Study questions: a nanobody against a bacterial acyltransferase

The target is an acyltransferase from Gammaproteobacteria, possibly one domain of the full protein: MSIQNLAPLLVVGESTGSINLDGAEDFHAALSSMVGQAQSTVMLFTQELDPELYDQAEFIKAVSDTARSNKRCEIHILICNSSKVARSGHRLIELQKRLSSAIKIHNIPDTEPANNGEFVIVDGIAITHRFSMGFMQGSCEFKSPSEAQKKARYFDRVWRASSPCQEFRRLGI
The binder is a nanobody, a single antibody domain that makes contact mainly through three loops, CDR1 to CDR3: QVQLQESGGGLVQAGGSLRLSCAASGSSGIIDVMGWYRQAPGKQREFVAISYQGRTNLAGSVKGRFTISRDNAKNTVYLQMNSLEPEDTAVYYCNVVENFIEYWGQGTQVTVSA

Predicted structure:
Amino acid sequence: MSIQNLAPLLVVGESTGSINLDGAEDFHAALSSMVGQAQSTVMLFTQELDPELYDQAEFIKAVSDTARSNKRCEIHILICNSSKVARSGHRLIELQKRLSSAIKIHNIPDTEPANNGEFVIVDGIAITHRFSMGFMQGSCEFKSPSEAQKKARYFDRVWRASSPCQEFRRLGI
Amino acid sequence: QVQLQESGGGLVQAGGSLRLSCAASGSSGIIDVMGWYRQAPGKQREFVAISYQGRTNLAGSVKGRFTISRDNAKNTVYLQMNSLEPEDTAVYYCNVVENFIEYWGQGTQVTVSA
């Protein structure tokens, strides 16, 4: 059974098991469901904020709804290379400008070693992971506290050394 | 730092079989993601098969003909390719991900003659 049929039934922190993600539609279903359930944190680690993953109506709605309805929820985004979306635009960037108290976007520090990480962690217990840059193959787990906490600690270390993306603040409205 | 050693490529007639292997060394533990991609002449590299957390996924074009397996004790991933077709002719690349770092093998040529 594909994640597209299962995602409405999966519950962050309760539903166990790894689910293969194959193609953009699987990622959209997993990401929108998982982010829409966030209560405390969303950590998005991304190479380029790939529009095919994140500039999608259901994902933008999930982030917006979570940011507006859960005032305690912090949405942190680490981006490795912001130049491409800074020039082309992105609805998540526009949303951040309207909800800047809840949504923060930072560049990774120059001192961080090169990597290909692409993942979203919700509440430190759920994770969606794209395995390889340029390919829509990955997995999600709505309850994986060991793996999610490991990646959250990495995210947090990088976040503490990171800085806000000044390019986005100057791009406009 | 992970190093990858691929083997098992070669020339085979249509309907034949090959088994590719990719051994990863230099890892500090069990590698999260191990998989296979391929690139035919003049085409983009494409997904073939992946293994993650005891689960497997295969591209639709090879499902039922190829299987992927791994031996975690040896950090080795295998691609069993059965019922090979000329359209399977490509350079096959091993891909592994450890601690968010991608590693690619040098590639091994698979040629399927009619």

Every structure and every outcome here comes from a structure prediction model; nothing is measured in a laboratory. Residues are numbered by simple count along each chain shown.

The site on the target is mixed. Strands supply N20, L21, D22, F119, H129, Q137, G138, S139 and E141. Loops supply S18, A114, N115, N116, G117, F131, S132, M133 and F135, and helices add E147, K151 and Y154. A binder therefore meets aromatic rings, polar groups and both kinds of charge. Each candidate below carries one or two swaps and is compared with the reference, the best design so far.

1. Q: Position 50 lies in the binder's CDR2. How does the first candidate, I50V, compare with the starting design?
A: It ranks better and becomes the reference. V50 is modelled packing against the target's F131, a greasy side chain against an aromatic ring. The starting design has no pose the model trusts, so there are no earlier contacts to compare, and the reason for the gain stays open.

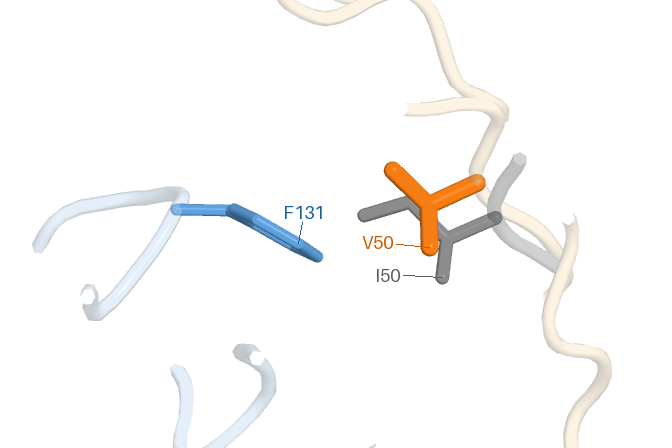
Close-up of I50V beside the target's F131, with the old side chain in gray, the new one in orange and target residues in blue. Throughout, dashed lines are the polar contacts of just the one model drawn; some don't hold up in repeat predictions, and the text doesn't count them.

2. Q: Y52 is also in CDR2. What does Y52V do?
A: It ranks worse, so the reference keeps Y52. There, the tyrosine packs on the target's H129, F131 and S139. With valine, the model no longer settles on a reliable pose. A likely reason is that valine is smaller and has no aromatic ring, so it cannot replace that broad contact.

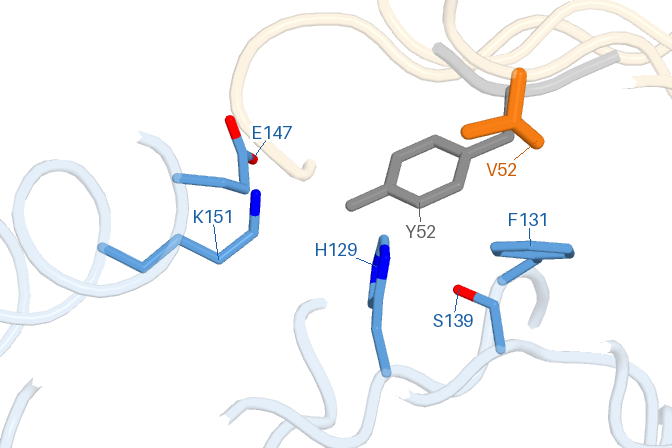
Close-up of Y52V with the target's H129, F131, S139, E147 and K151.

3. Q: Two swaps now fall together in CDR3, V97L and F100L. Where does this candidate rank?
A: Far worse, and the reference stands. V97 makes only a light contact with the target's F131. F100 does much more: its side chain packs on N115, G117, F119, K151 and Y154, while its backbone hydrogen-bonds with the backbone of N116. The candidate has no dependable pose. Leucine is greasy but lacks phenylalanine's flat ring, which may matter here, though the pair cannot be separated.

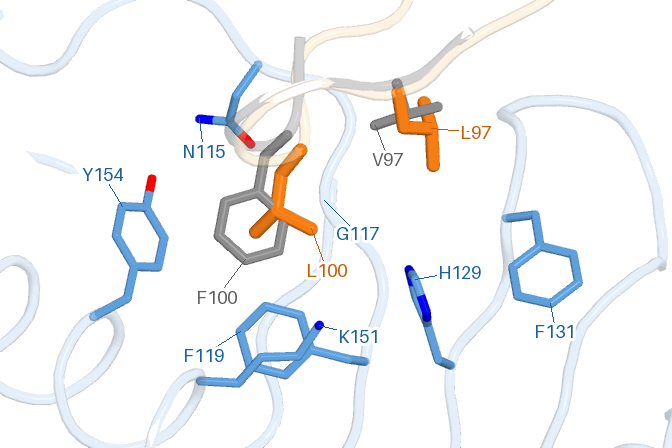
Close-up of V97L and F100L, laid onto the earlier design's pose, with target residues including N115, F119, F131, K151 and Y154.

4. Q: Position 50 returns, now as V50L. What changes?
A: The candidate ranks better and becomes the reference. L50 still packs on the target's F131 and now also touches Q137. Elsewhere, the binder's Q53 loses a hydrogen bond to E147. Leucine's longer side chain probably explains the added reach to Q137.

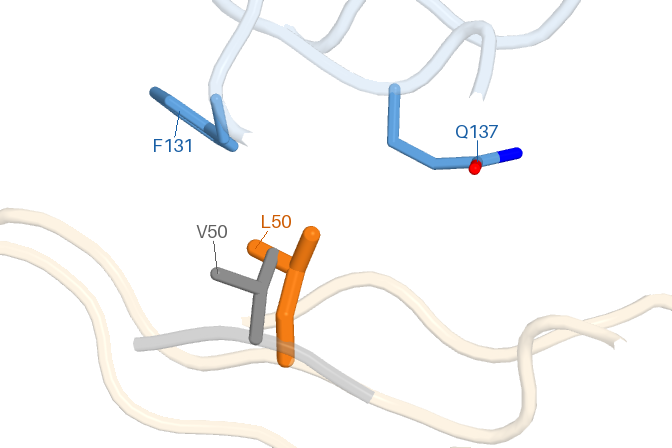
Close-up of V50L with the target's F131 and Q137.

5. Q: L50I and L58F are made together, both in CDR2. What is the result?
A: This candidate ranks far worse and is set aside. In the reference, L50 packs on the target's F131 and Q137, while L58 only grazes D22. After the swaps there is no pose to rely on, so the contacts cannot say which change does the harm. Phenylalanine is bulkier than leucine, and isoleucine is branched differently; either could be at fault.

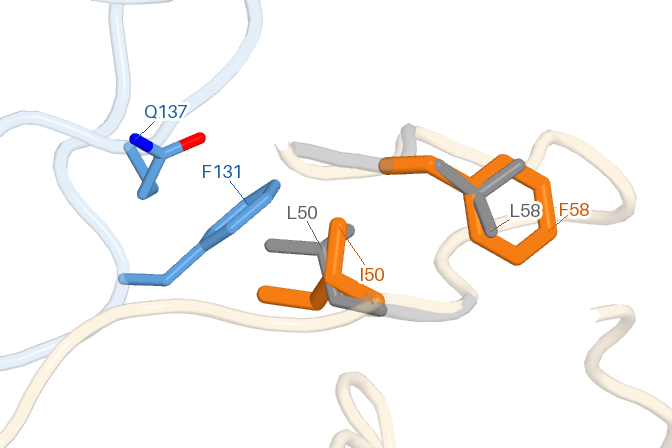
Close-up of L50I and L58F with the target's F131 and Q137.

6. Q: What follows from N57F, a large ring in place of a small polar side chain in CDR2?
A: It ranks worse, and N57 stays. The new F57 keeps the contact with the target's N20 and adds one with F131. In exchange, the binder's L50 comes away from Q137, and the backbone of T56 loses its hydrogen bond to N20. The bulky ring may be crowding its neighbours, so that its own gain is paid for nearby.

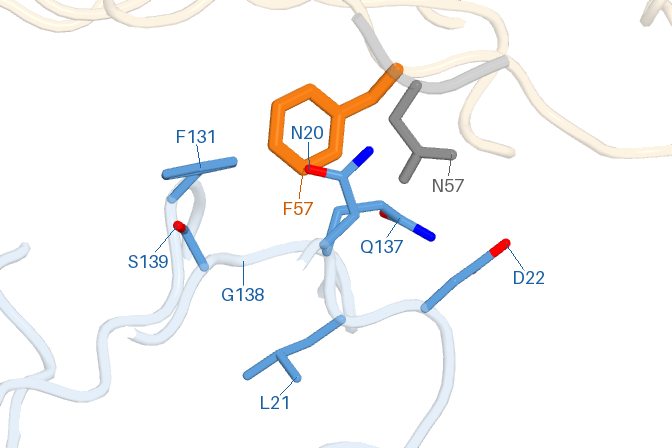
Close-up of N57F with the target's N20, L21, D22, F131, Q137, G138 and S139.

7. Q: At position 52, how does Y52L fare?
A: Far worse; the reference is unchanged. Its Y52 hydrogen-bonds to the target's H129 and packs on H129, F131 and S139. The leucine version yields no trustworthy pose. Leucine is larger than valine but equally unable to offer an aromatic ring or a side-chain hydrogen bond, which probably counts against both.

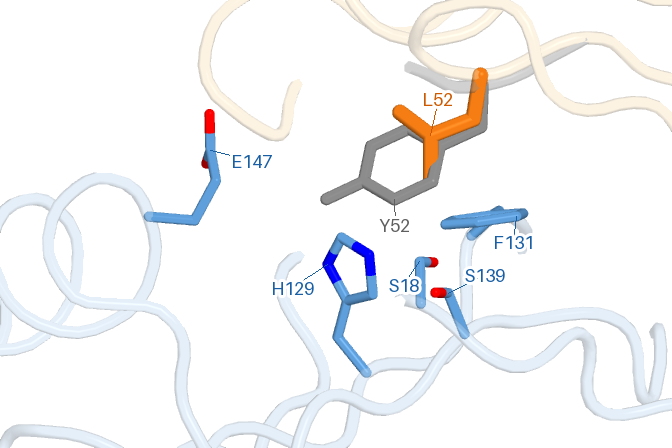
Close-up of Y52L, laid onto the earlier design's pose, with the target's S18, H129, F131, S139 and E147.

8. Q: And Y52H at the same position?
A: It ranks better and becomes the reference. H52 packs on the target's F131 but gives up the tyrosine's hydrogen bond to H129 and its packing on H129 and S139. Fewer contacts with a better rank is a result the contacts do not explain. Histidine does keep an aromatic ring and a polar character, unlike valine and leucine.

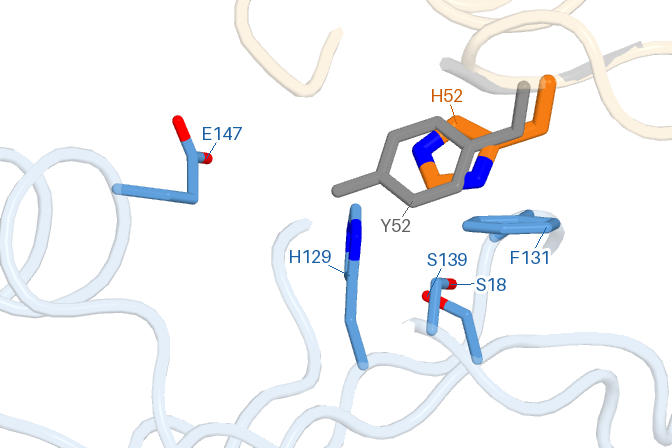
Close-up of Y52H with the target's S18, H129, F131, S139 and E147.

9. Q: With H52 in place, what does L50V do?
A: It ranks worse, so L50 remains. V50 holds the target's F131 but not Q137, plausibly because valine is shorter. The rest of the interface shifts too. H52 gains a hydrogen bond to S139 and N57 gains one to Q137, while N95 loses its bond to S132 and E102 loses its bond to the backbone of M133.

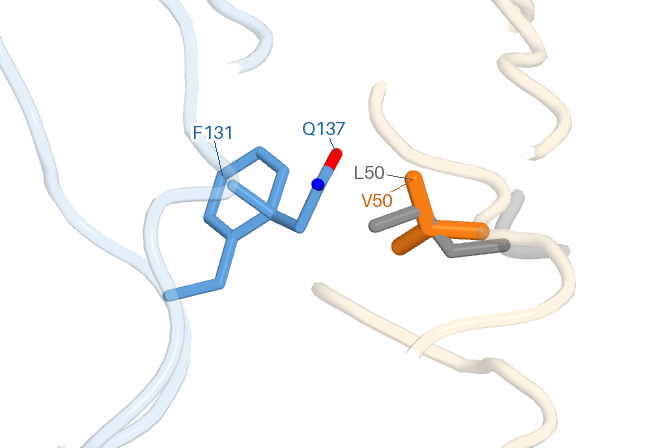
Close-up of L50V with the target's F131 and Q137.

10. Q: V33L in CDR1 is paired with R55H in CDR2. How does the pair rank?
A: Far worse, and neither swap is kept. In the reference, V33 packs on the target's F131 and R55 packs on S18. The candidate gives no confident arrangement, so the loss cannot be assigned to either position. One possibility is that the larger leucine fits poorly where valine meets F131.

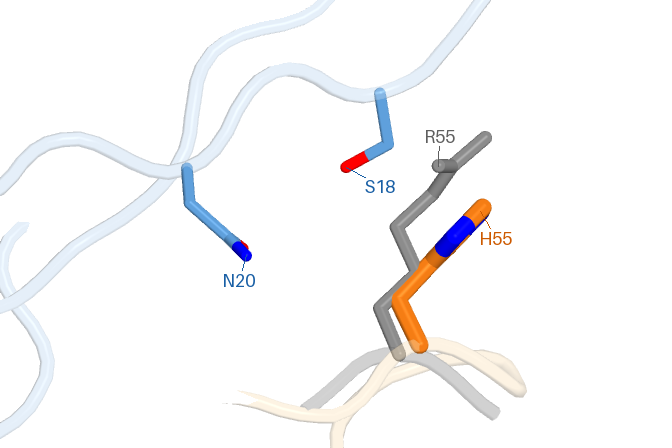
Close-up of R55H with the target's S18 and N20.

11. Q: Q53N and R55Q are both in CDR2. What happens when they come together?
A: The candidate ranks better and becomes the reference. Q55 still packs on the target's S18 and adds a hydrogen bond to that residue's backbone. N53 sits lightly against S18 and E141, where Q53 brushed only E141. The backbone of E102 loses a hydrogen bond to N116. Glutamine is uncharged but can still hydrogen-bond, which may suit S18; the share due to each swap is unknown.

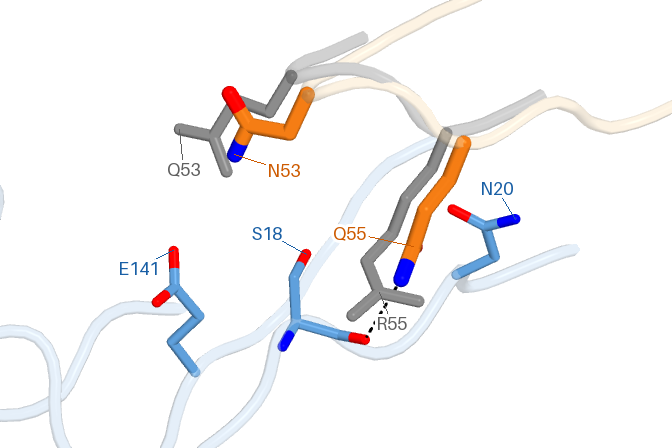
Close-up of Q53N and R55Q with the target's S18, N20 and E141.

12. Q: N57F is tried again, this time with E102L in CDR3. Where does the candidate land?
A: Far worse, leaving the reference as it is. There, N57 lightly touches the target's N20, L21, D22 and Q137. E102 is busier, with hydrogen bonds to N116 and to the backbone of M133 and packing on N116 and S132. The new pair has no reliable pose. Leucine's side chain cannot form hydrogen bonds, a likely handicap at 102, but F57 may share the blame.

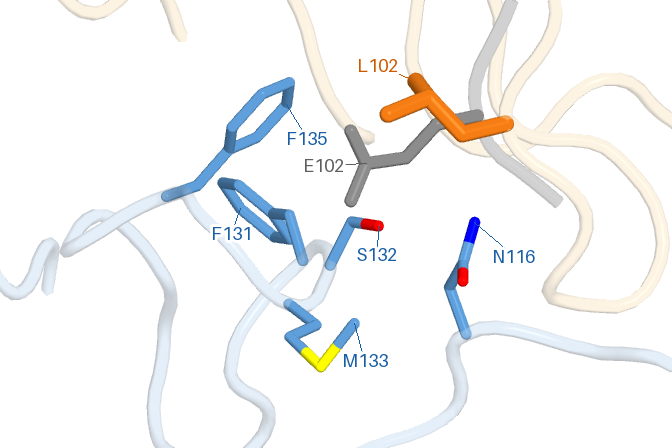
Close-up of E102L with the target's N116, F131, S132, M133 and F135.

13. Q: V33H and F100N bring polar side chains to CDR1 and CDR3. What is the outcome?
A: Far worse, even though many contacts are drawn. H33 still packs on the target's F131 and hydrogen-bonds to its backbone. N100 keeps the backbone pairing with N116, bonds to K151 and packs on Y154, but loses the packing on N115, G117 and F119. D32 gains a salt bridge with K151, H52 a hydrogen bond to E147 and N53 one to E141. L50 leaves Q137, Q55 leaves the backbone of S18 and N95 leaves S132. The lost packing of F100's large ring may outweigh the new polar contacts, though the two swaps are not separated.

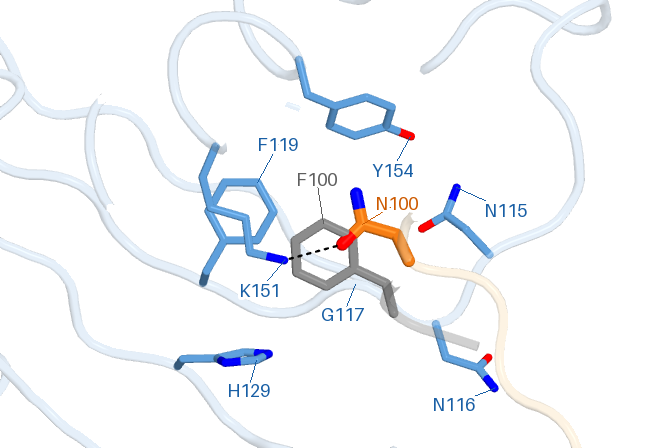
Close-up of F100N with target residues including N115, N116, G117, F119, K151 and Y154.

14. Q: L50V and N57F each appear earlier. How do they rank as a pair in the current reference?
A: Better, and the pair is carried forward. V50 packs on the target's F131 and lets go of Q137, while F57 now packs on N20, L21, D22, F131 and Q137. H52 also packs on H129, and the backbone of E102 bonds to N116, though N95 loses S132. Each swap ranks worse when tried without the other, in earlier references. The smaller valine may leave room for the large ring, which then covers Q137 itself.

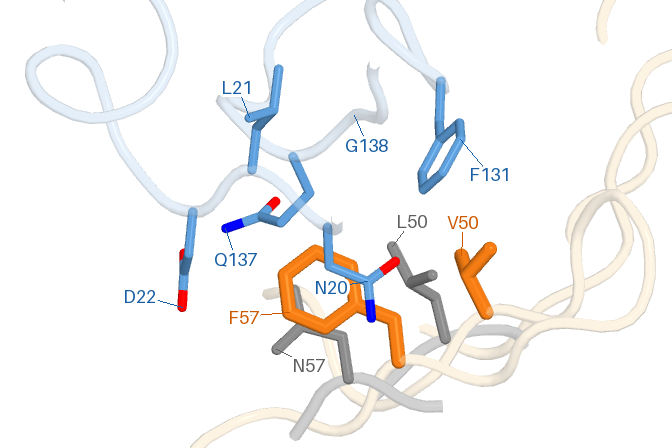
Close-up of L50V and N57F with the target's N20, L21, D22, F131, Q137 and G138.

15. Q: What do F57I and E102D do together?
A: They rank about the same, so the reference stays. I57 keeps the target's N20, D22 and Q137 but drops L21 and F131, as a smaller side chain might. D102 retains the acid and still bonds to S132 and the backbone of M133, with packing on N116 and S132; its side chain also bonds to N116, where E102 uses its backbone. N95 regains S132, and H52 loses H129. Gains and losses may roughly cancel.

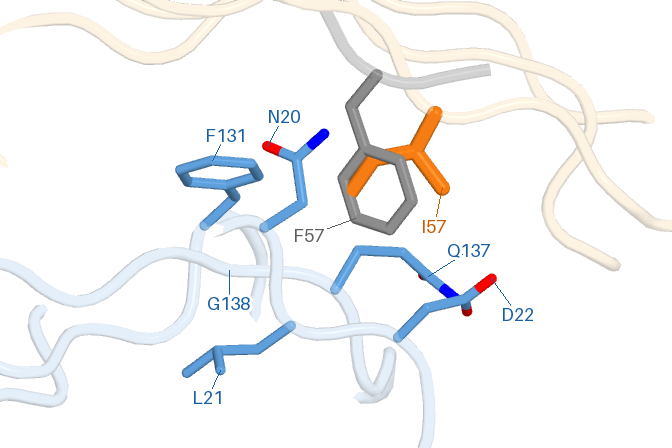
Close-up of F57I with the target's N20, L21, D22, F131, Q137 and G138.

The best design overall is the reference formed by L50V and N57F. It ranks far better than the start and differs from it by I50V, Y52H, Q53N, R55Q and N57F: QVQLQESGGGLVQAGGSLRLSCAASGSSGIIDVMGWYRQAPGKQREFVAVSHNGQTFLAGSVKGRFTISRDNAKNTVYLQMNSLEPEDTAVYYCNVVENFIEYWGQGTQVTVSA

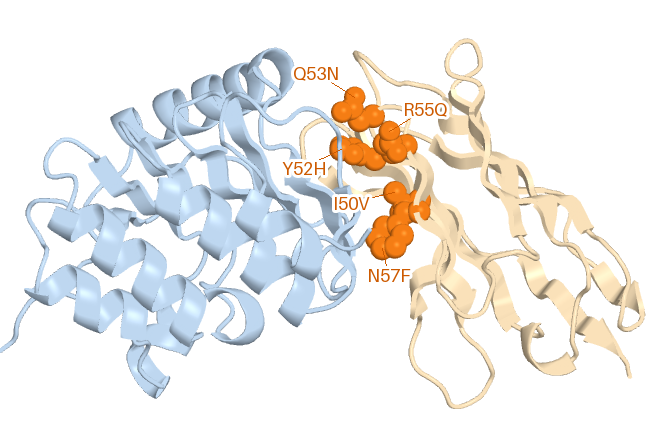
The whole final complex, with the target in pale blue, the binder in pale orange and the side chains that differ from the start as orange spheres.

What does this target want from a binder? The predictions favor a greasy and aromatic core around the target's F131, met by V33, V50, H52 and F57. Position 50 suits a modest aliphatic side chain, and the choice depends on position 57: leucine ranks better beside N57, while valine does well beside F57. Position 52 favors histidine over tyrosine, and both over valine or leucine. At 57 a large ring pays off alongside V50, but isoleucine ranks about level when paired with E102D, so the ring is not shown to be essential.

In CDR3, the predictions favor F100 for its packing around N115, G117, F119, K151 and Y154, and an acid at 102 to bond with N116, S132 and the backbone of M133. Q55 and N53, favored as a pair, serve the polar edge at S18 and E141. Other modelled contacts, such as D32 with K151 and Y37, R45 and W104 against F135, are never tested by a swap.

What to avoid is an aliphatic side chain at 52. More tentatively, because these swaps come only in pairs, it also seems wise to avoid replacing F100 with leucine or asparagine, E102 with leucine, V33 with leucine or histidine, or L58 with phenylalanine. A longer list of contacts does not guarantee a better rank.